User: The surface this minibinder covers is a mostly helical patch of Rex, a redox-sensing transcriptional repressor from Actinomycetota.

Target: MANNLKIKRIPPTTVARLPLYFRCLQAIQNRNVDSISSFELAELTGHNAAQLRKDLSYLGEFGTRGVGYDVNELTHQIGKWLGVAKVRTVAIVGAGHLGQALCNYKRFSDKGFRVVAIYDNDRAKIGQEIAGVKIKNFDDFFLDASFQIDVAIIATPAESAQDVVDELVAAGVKSILNFAPTKIEVGVGVCIRNVDFLTELQIMGFHLASVDHGLSSDCCK

Starting binder: MDASDDAYARLARTMNQAEFLPLLLSHLERVARVIAERYARRFAEAGEDDPDEIFREFVESLGRLIRRSVRRLLRFLDAFEEEARERRRR

Computed backbone of the complex, before any changes:
């Protein structure tokens, strides 16, 4: 508890942008570029240089005036903050079409995440294998002492999502990525991120309706 | 052979009912605490929400937990009985 009071707080919006900065830096690093200006990096990420400099200032003192950022050093430091130097375990709950697609998504391992478990209650699915991982019965989750789960992905129907999250939190899971189309409530100390594909499409629908009537929309910001 | 029932078969070979039940009850109690804390916050933050509806949802959540817990116990007992039958046949 006392140690949390000394941790530098990084704004959530800054945290949300770090993965993009990291991907761009990795691409630059792969081309053997040693340094990059804040203007050049901002251009590649689609953000302005002032925002990028502000975001990076929360992570430490980087860059040399007149030279720019050391690509290798900056990539390494952002990677430390994102935890990509340490492999993080992922459990997927819900083996429907989305859950199976997420299990097959090979880019997770490139980013330091390894899917170690996938769960469903459908007996027709239990025992099947997706990307080398057998689908297990979620009833058995509390017995999986051999796995420490860093992140749980919720890809269940809306009706069961909260019960699944309650079980995961009770077992000590502290990080949840929710794809179920319902509001999920969690207690203090548990981080939840919601991904809502339908709402994003509805925003695009509003934009298209505006264009059809000769209006402009800022919904794409 | 590699289905989820394999986990209960492994437990039934290494523990008896008296050892499994505390494990299950401990998990049940942890989940019940998570549910209770969540609904305590909903009651505190209810505003115009109907408290009888919040309470009904709470009771339903506990009911689902109880039913899941009974199902888990029955699965262990079935696996334990199966192991006992295998031993008698040898």
């Amino acid at each position: 508890m006392a140690n949390n009071l000394k941790i530098k707080r990084i704004p959530p919006t800054t945290v949300a942008r770090l993965p993009l900065y990291f991907r761009c830096l990795q691409a630059i690093q792969n081309r053997n570029v040693d340094s990059i200006s804040s203007f050049e990096l901002a251009e590649l990420t689609g953000h302005n240089a002032a925002q990028l400099r502000k975001d990076l200032s929360y992570l430490g003192e980087f860059g040399t005036r007149g030279v720019g950022y050391d690509v290798n050093e900056l990539t390494h430091q952002i990677g430390k903050w994102l935890g990509v130097a340490k492999v993080r375990t992922v459990a997927i709950v819900g083996a429907g079409h989305l859950g199976q697609a997420l299990c097959n998504y090979k880019r997770f391992s490139d980013k330091g995440f390894r899917v170690v478990a996938i769960y469903d209650n459908d007996r027709a699915k239990i025992g099947q294998e997706i990307a080398g991982v057998k689908i297990k019965n979620f009833d058995d989750f509390f017995l999986d002492a051999s796995f420490q789960i860093d992140v749980a992905i919720i890809a269940t129907p809306a009706e069961s999502a909260q019960d699944v999250v309650d079980e995961l939190v009770a077992a000590g899971v502290k990080s949840i990525l929710n794809f179920a189309p319902t509001k999920i409530e969690v207690g203090v100390g548990v981080c939840i991120r919601n991904v809502d594909f339908l709402t994003e499409l509805q925003i695009m629908g509003f934009h298209l309706a505006s264009v059809d009537h000769g209006l402009s929309s800022d919904c794409c910001k | 052979m590699d289905a989820s029932d394999d986990a209960y078969a492994r437990l039934a070979r290494t523990m008896n009912q008296a050892e499994f039940l505390p494990l299950l009850l401990s998990h049940l109690e942890r989940v019940a605490r998570v549910i209770a804390e969540r609904y305590a916050r909903r009651f505190a933050e209810a505003g115009e929400d109907d408290p009888d509806e919040i309470f009904r949802e709470f009771v339903e959540s506990l009911g689902r937990l109880i039913r899941r817990s009974v199902r888990r116990l029955l699965r262990f007992l079935d696996a334990f009985e199966e192991e006992a039958r295998e031993r008698r046949r040898r």

What lies on that patch?

Model: Acidic residues, including D139, D140, D163, D166 and E167, lie beside the nonpolar F142, L143, V169 and A170. Here, residues numbered above 100 are the target's and the rest are the binder's. All structures and binding outcomes are computed, with none measured at the bench.

User: Taking the starting binder as the current lead, would you expect Y8I+H27V+R42Y to help it engage Rex?

Model: No, it is predicted to hinder engagement severely. In the lead, Y8 rests against D140 and L143, H27 meets F142 and hydrogen-bonds to E167, and R42 touches E185. The variant has no reliable placement, so its contacts cannot explain the drop.

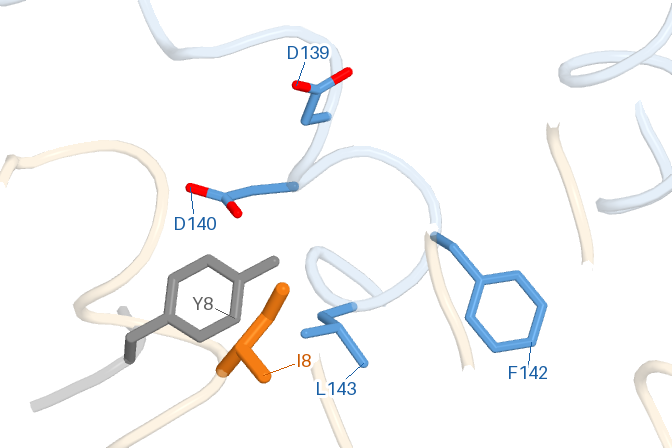
Y8I near target D140 and L143, with the old side chain gray, the new one orange and target residues blue. Each close-up shows one of several predicted models, with close polar atoms joined by dashes; the description keeps to bonds found in a majority of the models.

User: If R30Y+I35H+R68K were the only difference from the lead, would binding stay the same?

Model: No, predicted binding falls sharply. Y30 grazes A170 as arginine does, and H35 adds a hydrogen bond to D166. But R68 forms salt bridges with D163 and E167, while lysine keeps only E167, perhaps because it lacks arginine's broad charged tip.

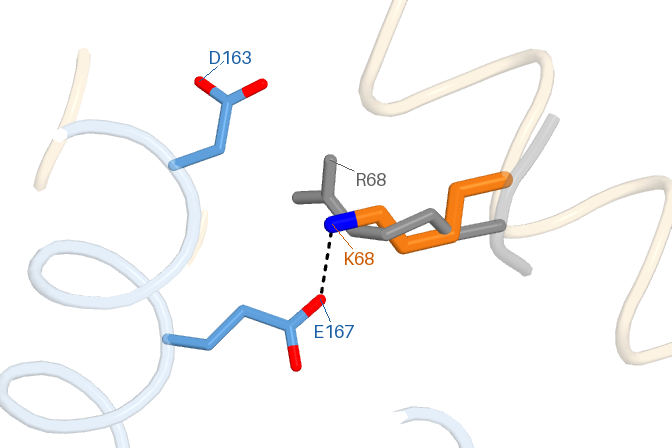
R68K with target D163 and E167.

User: Is D5N+F58R+E81A a gain-of-affinity design?

Model: No, predicted affinity is about unchanged. Positions 58 and 81 make no lasting contact before or after, and N5 only brushes K134.

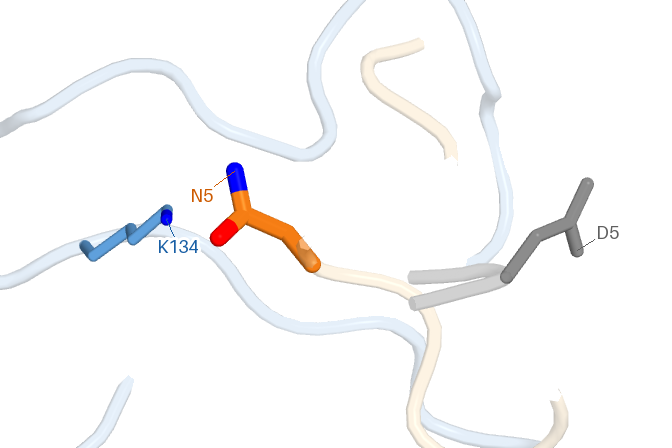
D5N near target K134, with the old binder laid onto the new pose.

User: True or false: R38E+R72K+R75V would cost the binder some binding.

Model: True, the model predicts a loss. E38 replaces a salt bridge to D166 with a like charge beside it. K72 still pairs with E167 but lets go of D139, and V75 loses the bridge to D140. Removing positive charge plausibly suits this acidic surface poorly.

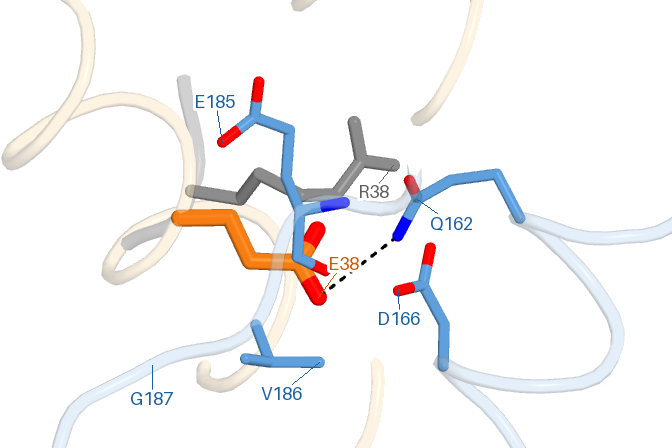
R38E among target Q162, D166 and E185.

User: Does A7E+L24I+R64S gain or lose affinity?

Model: Neither; predicted affinity is roughly conserved. E7 lies closer against D140 and L143 than alanine, while I24 loosens the contact with F142. S64 trades a salt bridge to D163 for a hydrogen bond, so that bridge appears dispensable here.

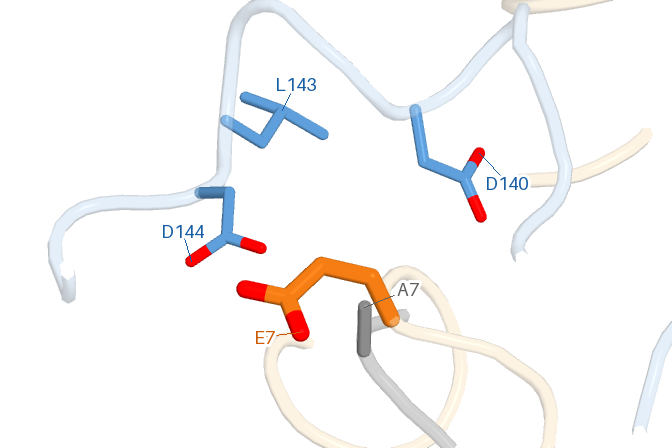
A7E beside target D140, L143 and D144.

User: True or false: L24Y+R38D+R64I makes a weaker binder.

Model: True, it is predicted to be much weaker. Y24 retains F142, but D38 puts negative charge beside D166, and I64 cannot bond with D163. R68 also loses its bridge to D163, so disrupted charge pairing is a likely cause.

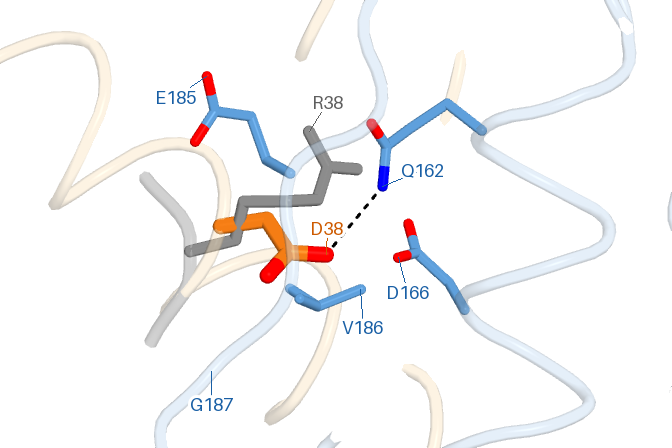
R38D among target Q162, D166 and E185.

User: Should L24F+H27Y+R64N help engagement?

Model: No, the model expects it to hinder. F24 keeps F142, and Y27 adds contact with A171 and a hydrogen bond to the E167 backbone. N64, however, gives up the D163 salt bridge. Since the design with S64 also lacks that bridge and holds steady, the contacts don't fully explain this.

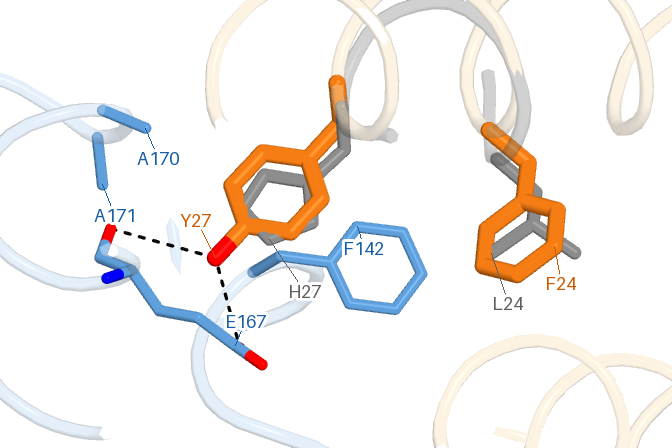
H27Y and L24F near target F142, E167 and A171.

User: With H27R+V34N+R38Y, would binding remain the same?

Model: No, it is predicted to drop steeply, and no dependable pose emerges. In the lead, H27 bonds to E167, V34 nestles against D166, V169 and A170, and R38 pairs with D166. Any of the changes could be responsible.

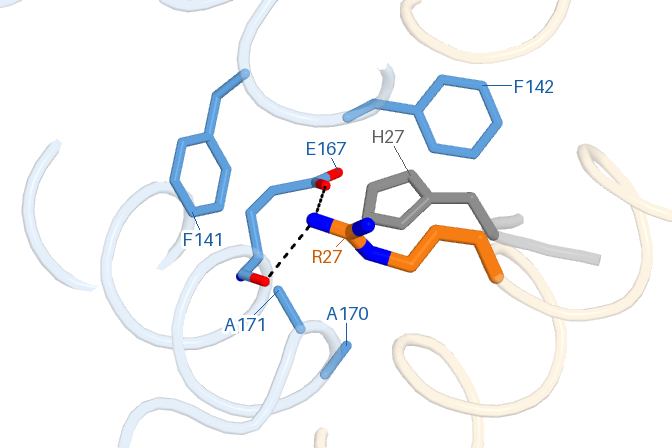
H27R near target F142, E167 and A170.

User: Does D5V+L23G+R64K improve affinity?

Model: No, computed affinity hardly moves. Position 5 stays clear of Rex, and K64 preserves the D163 bridge. G23 gives up L143, but the binder's F20 now meets it and may compensate.

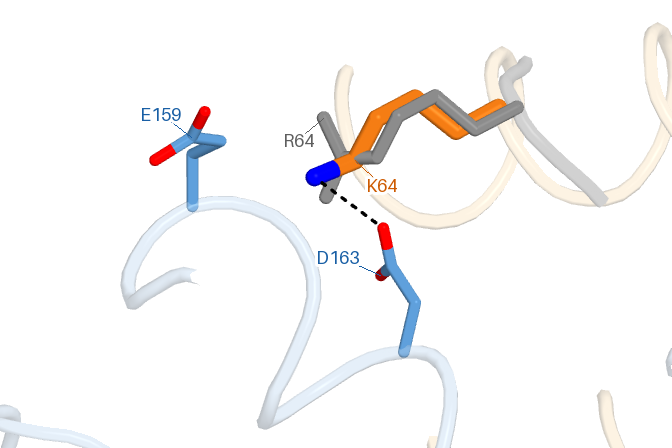
R64K with target E159 and D163.

User: True or false: A7V+E29A+V34I sacrifices some binding.

Model: False; it gains predicted binding and becomes the current lead. V7 settles against D140 and L143, which alanine scarcely reaches. I34 keeps valine's partners, D166, V169 and A170, and position 29 stays out of contact. Elsewhere, D5 pairs with K134 and F20 meets L143, though V31 and I35 ease off D166. Fuller nonpolar packing may help, but no change is isolated.

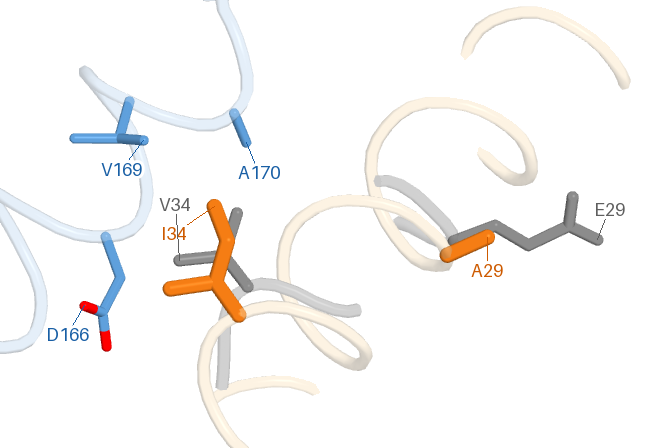
V34I and E29A, with target D166, V169 and A170.

User: Against this new lead, does L24I+S26G+I54L gain or lose affinity?

Model: It gains predicted affinity and takes over as the current lead. I24 contacts F142 just as leucine does, while positions 26 and 54 have no stable hold on Rex before or after. The contacts leave the gain unexplained.

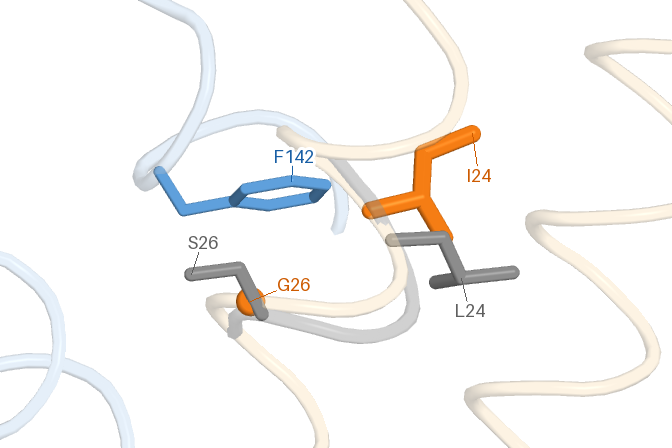
L24I and S26G, with target F142.

User: True or false: R30L+I35A+R41K weakens the binder.

Model: True, it is modelled as weaker. L30 still touches A170 but cannot make arginine's hydrogen bond to its backbone. A35 skims D166 as before, and K41 loses faint contacts with E185 and V186. R72 and R75 also lose their bridges to D139, which may contribute.

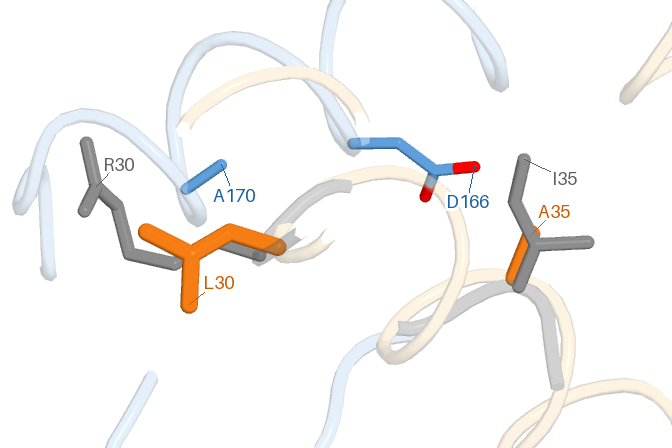
R30L and I35A beside target D166 and A170.

User: Would you expect F20Y+L23Q+R38E to help engagement?

Model: No, predicted engagement is far poorer. Q23 keeps L143, but Y20 and the unchanged V7 pull away from it. E38 again faces D166 with a like charge, so repulsion and looser packing may both matter.

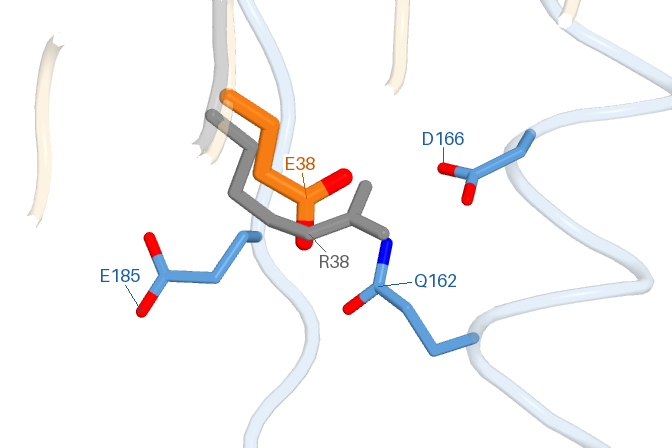
R38E with target Q162, D166 and E185.

User: If only R30S+I34L+R72D differed from the lead, would binding hold?

Model: No, the prediction is a large decrease, with no trustworthy pose. In the lead, R30 bonds to A170, I34 sits against V169 and A170, and R72 bridges D139 and E167. Aspartate between those acids would presumably be repelled.

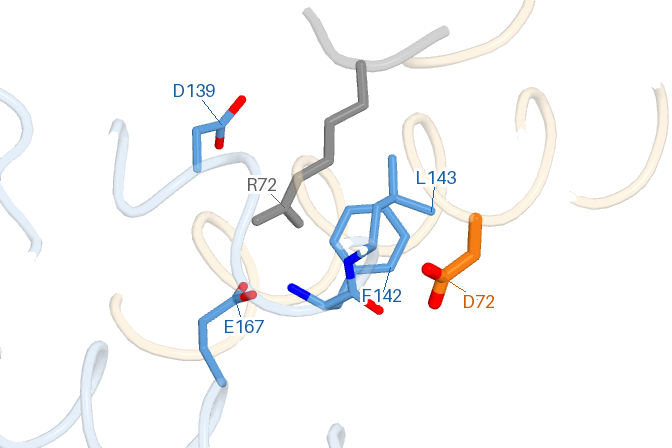
R72D near target D139, F142 and E167, with the variant laid onto the earlier design's pose.

User: Is R38L+R68K+R72K a gain in affinity?

Model: No, it greatly reduces predicted affinity. L38 touches E185 and V186 but cannot pair with D166. K68 loses the bridges to D163 and E167, and K72 those to D139 and E167. Lysine keeps the charge, so arginine's reach and hydrogen-bonding geometry probably matter.

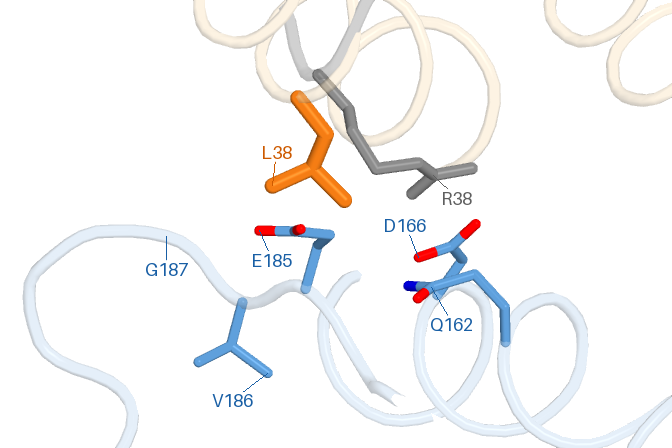
R38L among target D166, E185 and V186.

User: True or false: I34T+R41H+R64Q would cost some binding.

Model: True, predicted binding declines. The smaller, more polar T34 keeps only V169, releasing D166 and A170. H41 loses its light touch on E185 and V186, and Q64 merely grazes D163. H27 and R30 also loosen from A170, suggesting a poorer fit there.

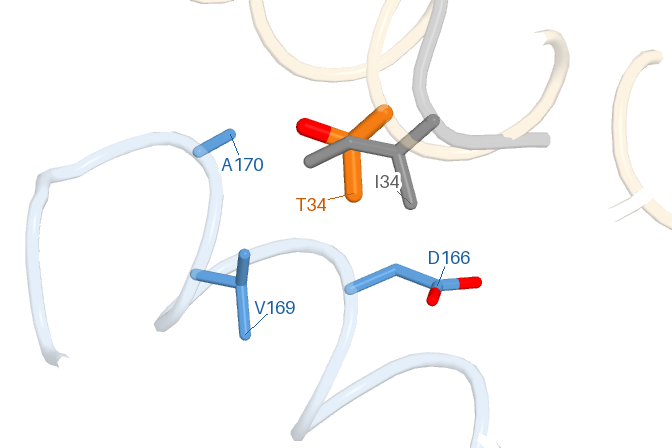
I34T with target D166, V169 and A170.

User: Does V31K+R64N+R71L gain or lose affinity?

Model: It loses predicted affinity. K31 keeps valine's contacts with E167 and A170 and adds salt bridges to D163 and E167. But N64 leaves D163 and L71 leaves D139, and the new bridges apparently do not compensate.

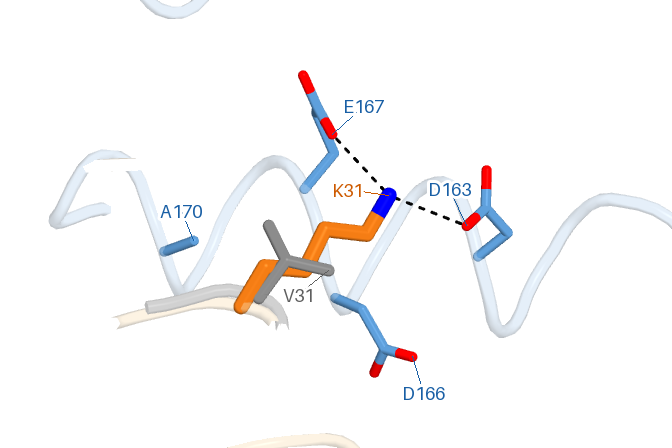
V31K among target D163, D166, E167 and A170.

User: Which design comes out best, and what does this target want?

Model: The best predicted design carries A7V+E29A+V34I and L24I+S26G+I54L, and its modelled interface is confident.

Final binder: MDASDDVYARLARTMNQAEFLPLILGHLARVARIIAERYARRFAEAGEDDPDELFREFVESLGRLIRRSVRRLLRFLDAFEEEARERRRR

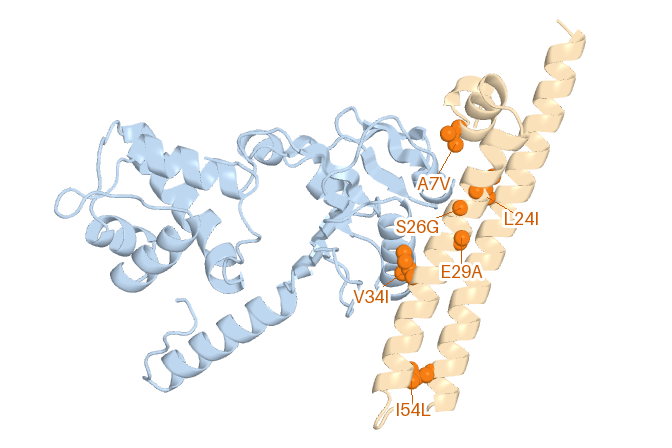
The final complex, target pale blue and binder pale orange, with side chains that differ from the start as orange spheres.

The predictions favor arginines facing the target's acids: R38 at D166, R68 at D163 and E167, and R72 at D139 and E167, supported by R71 and R75 near D139 and D140. Every design replacing R38, R68 or R72 fares worse, though always alongside other changes. Position 64 is more forgiving, accepting lysine or serine opposite D163.

They also favor nonpolar cover: V7, Y8, L11, F20 and L23 around L143, isoleucine or leucine at 24 against F142, V31 against A170, and isoleucine or valine at 34 against V169 and A170. H27 and R30 add hydrogen bonds to E167 and the A170 backbone. The predictions argue against acids at 38 or 72, lysine at 68 or 72, and polar side chains at 34.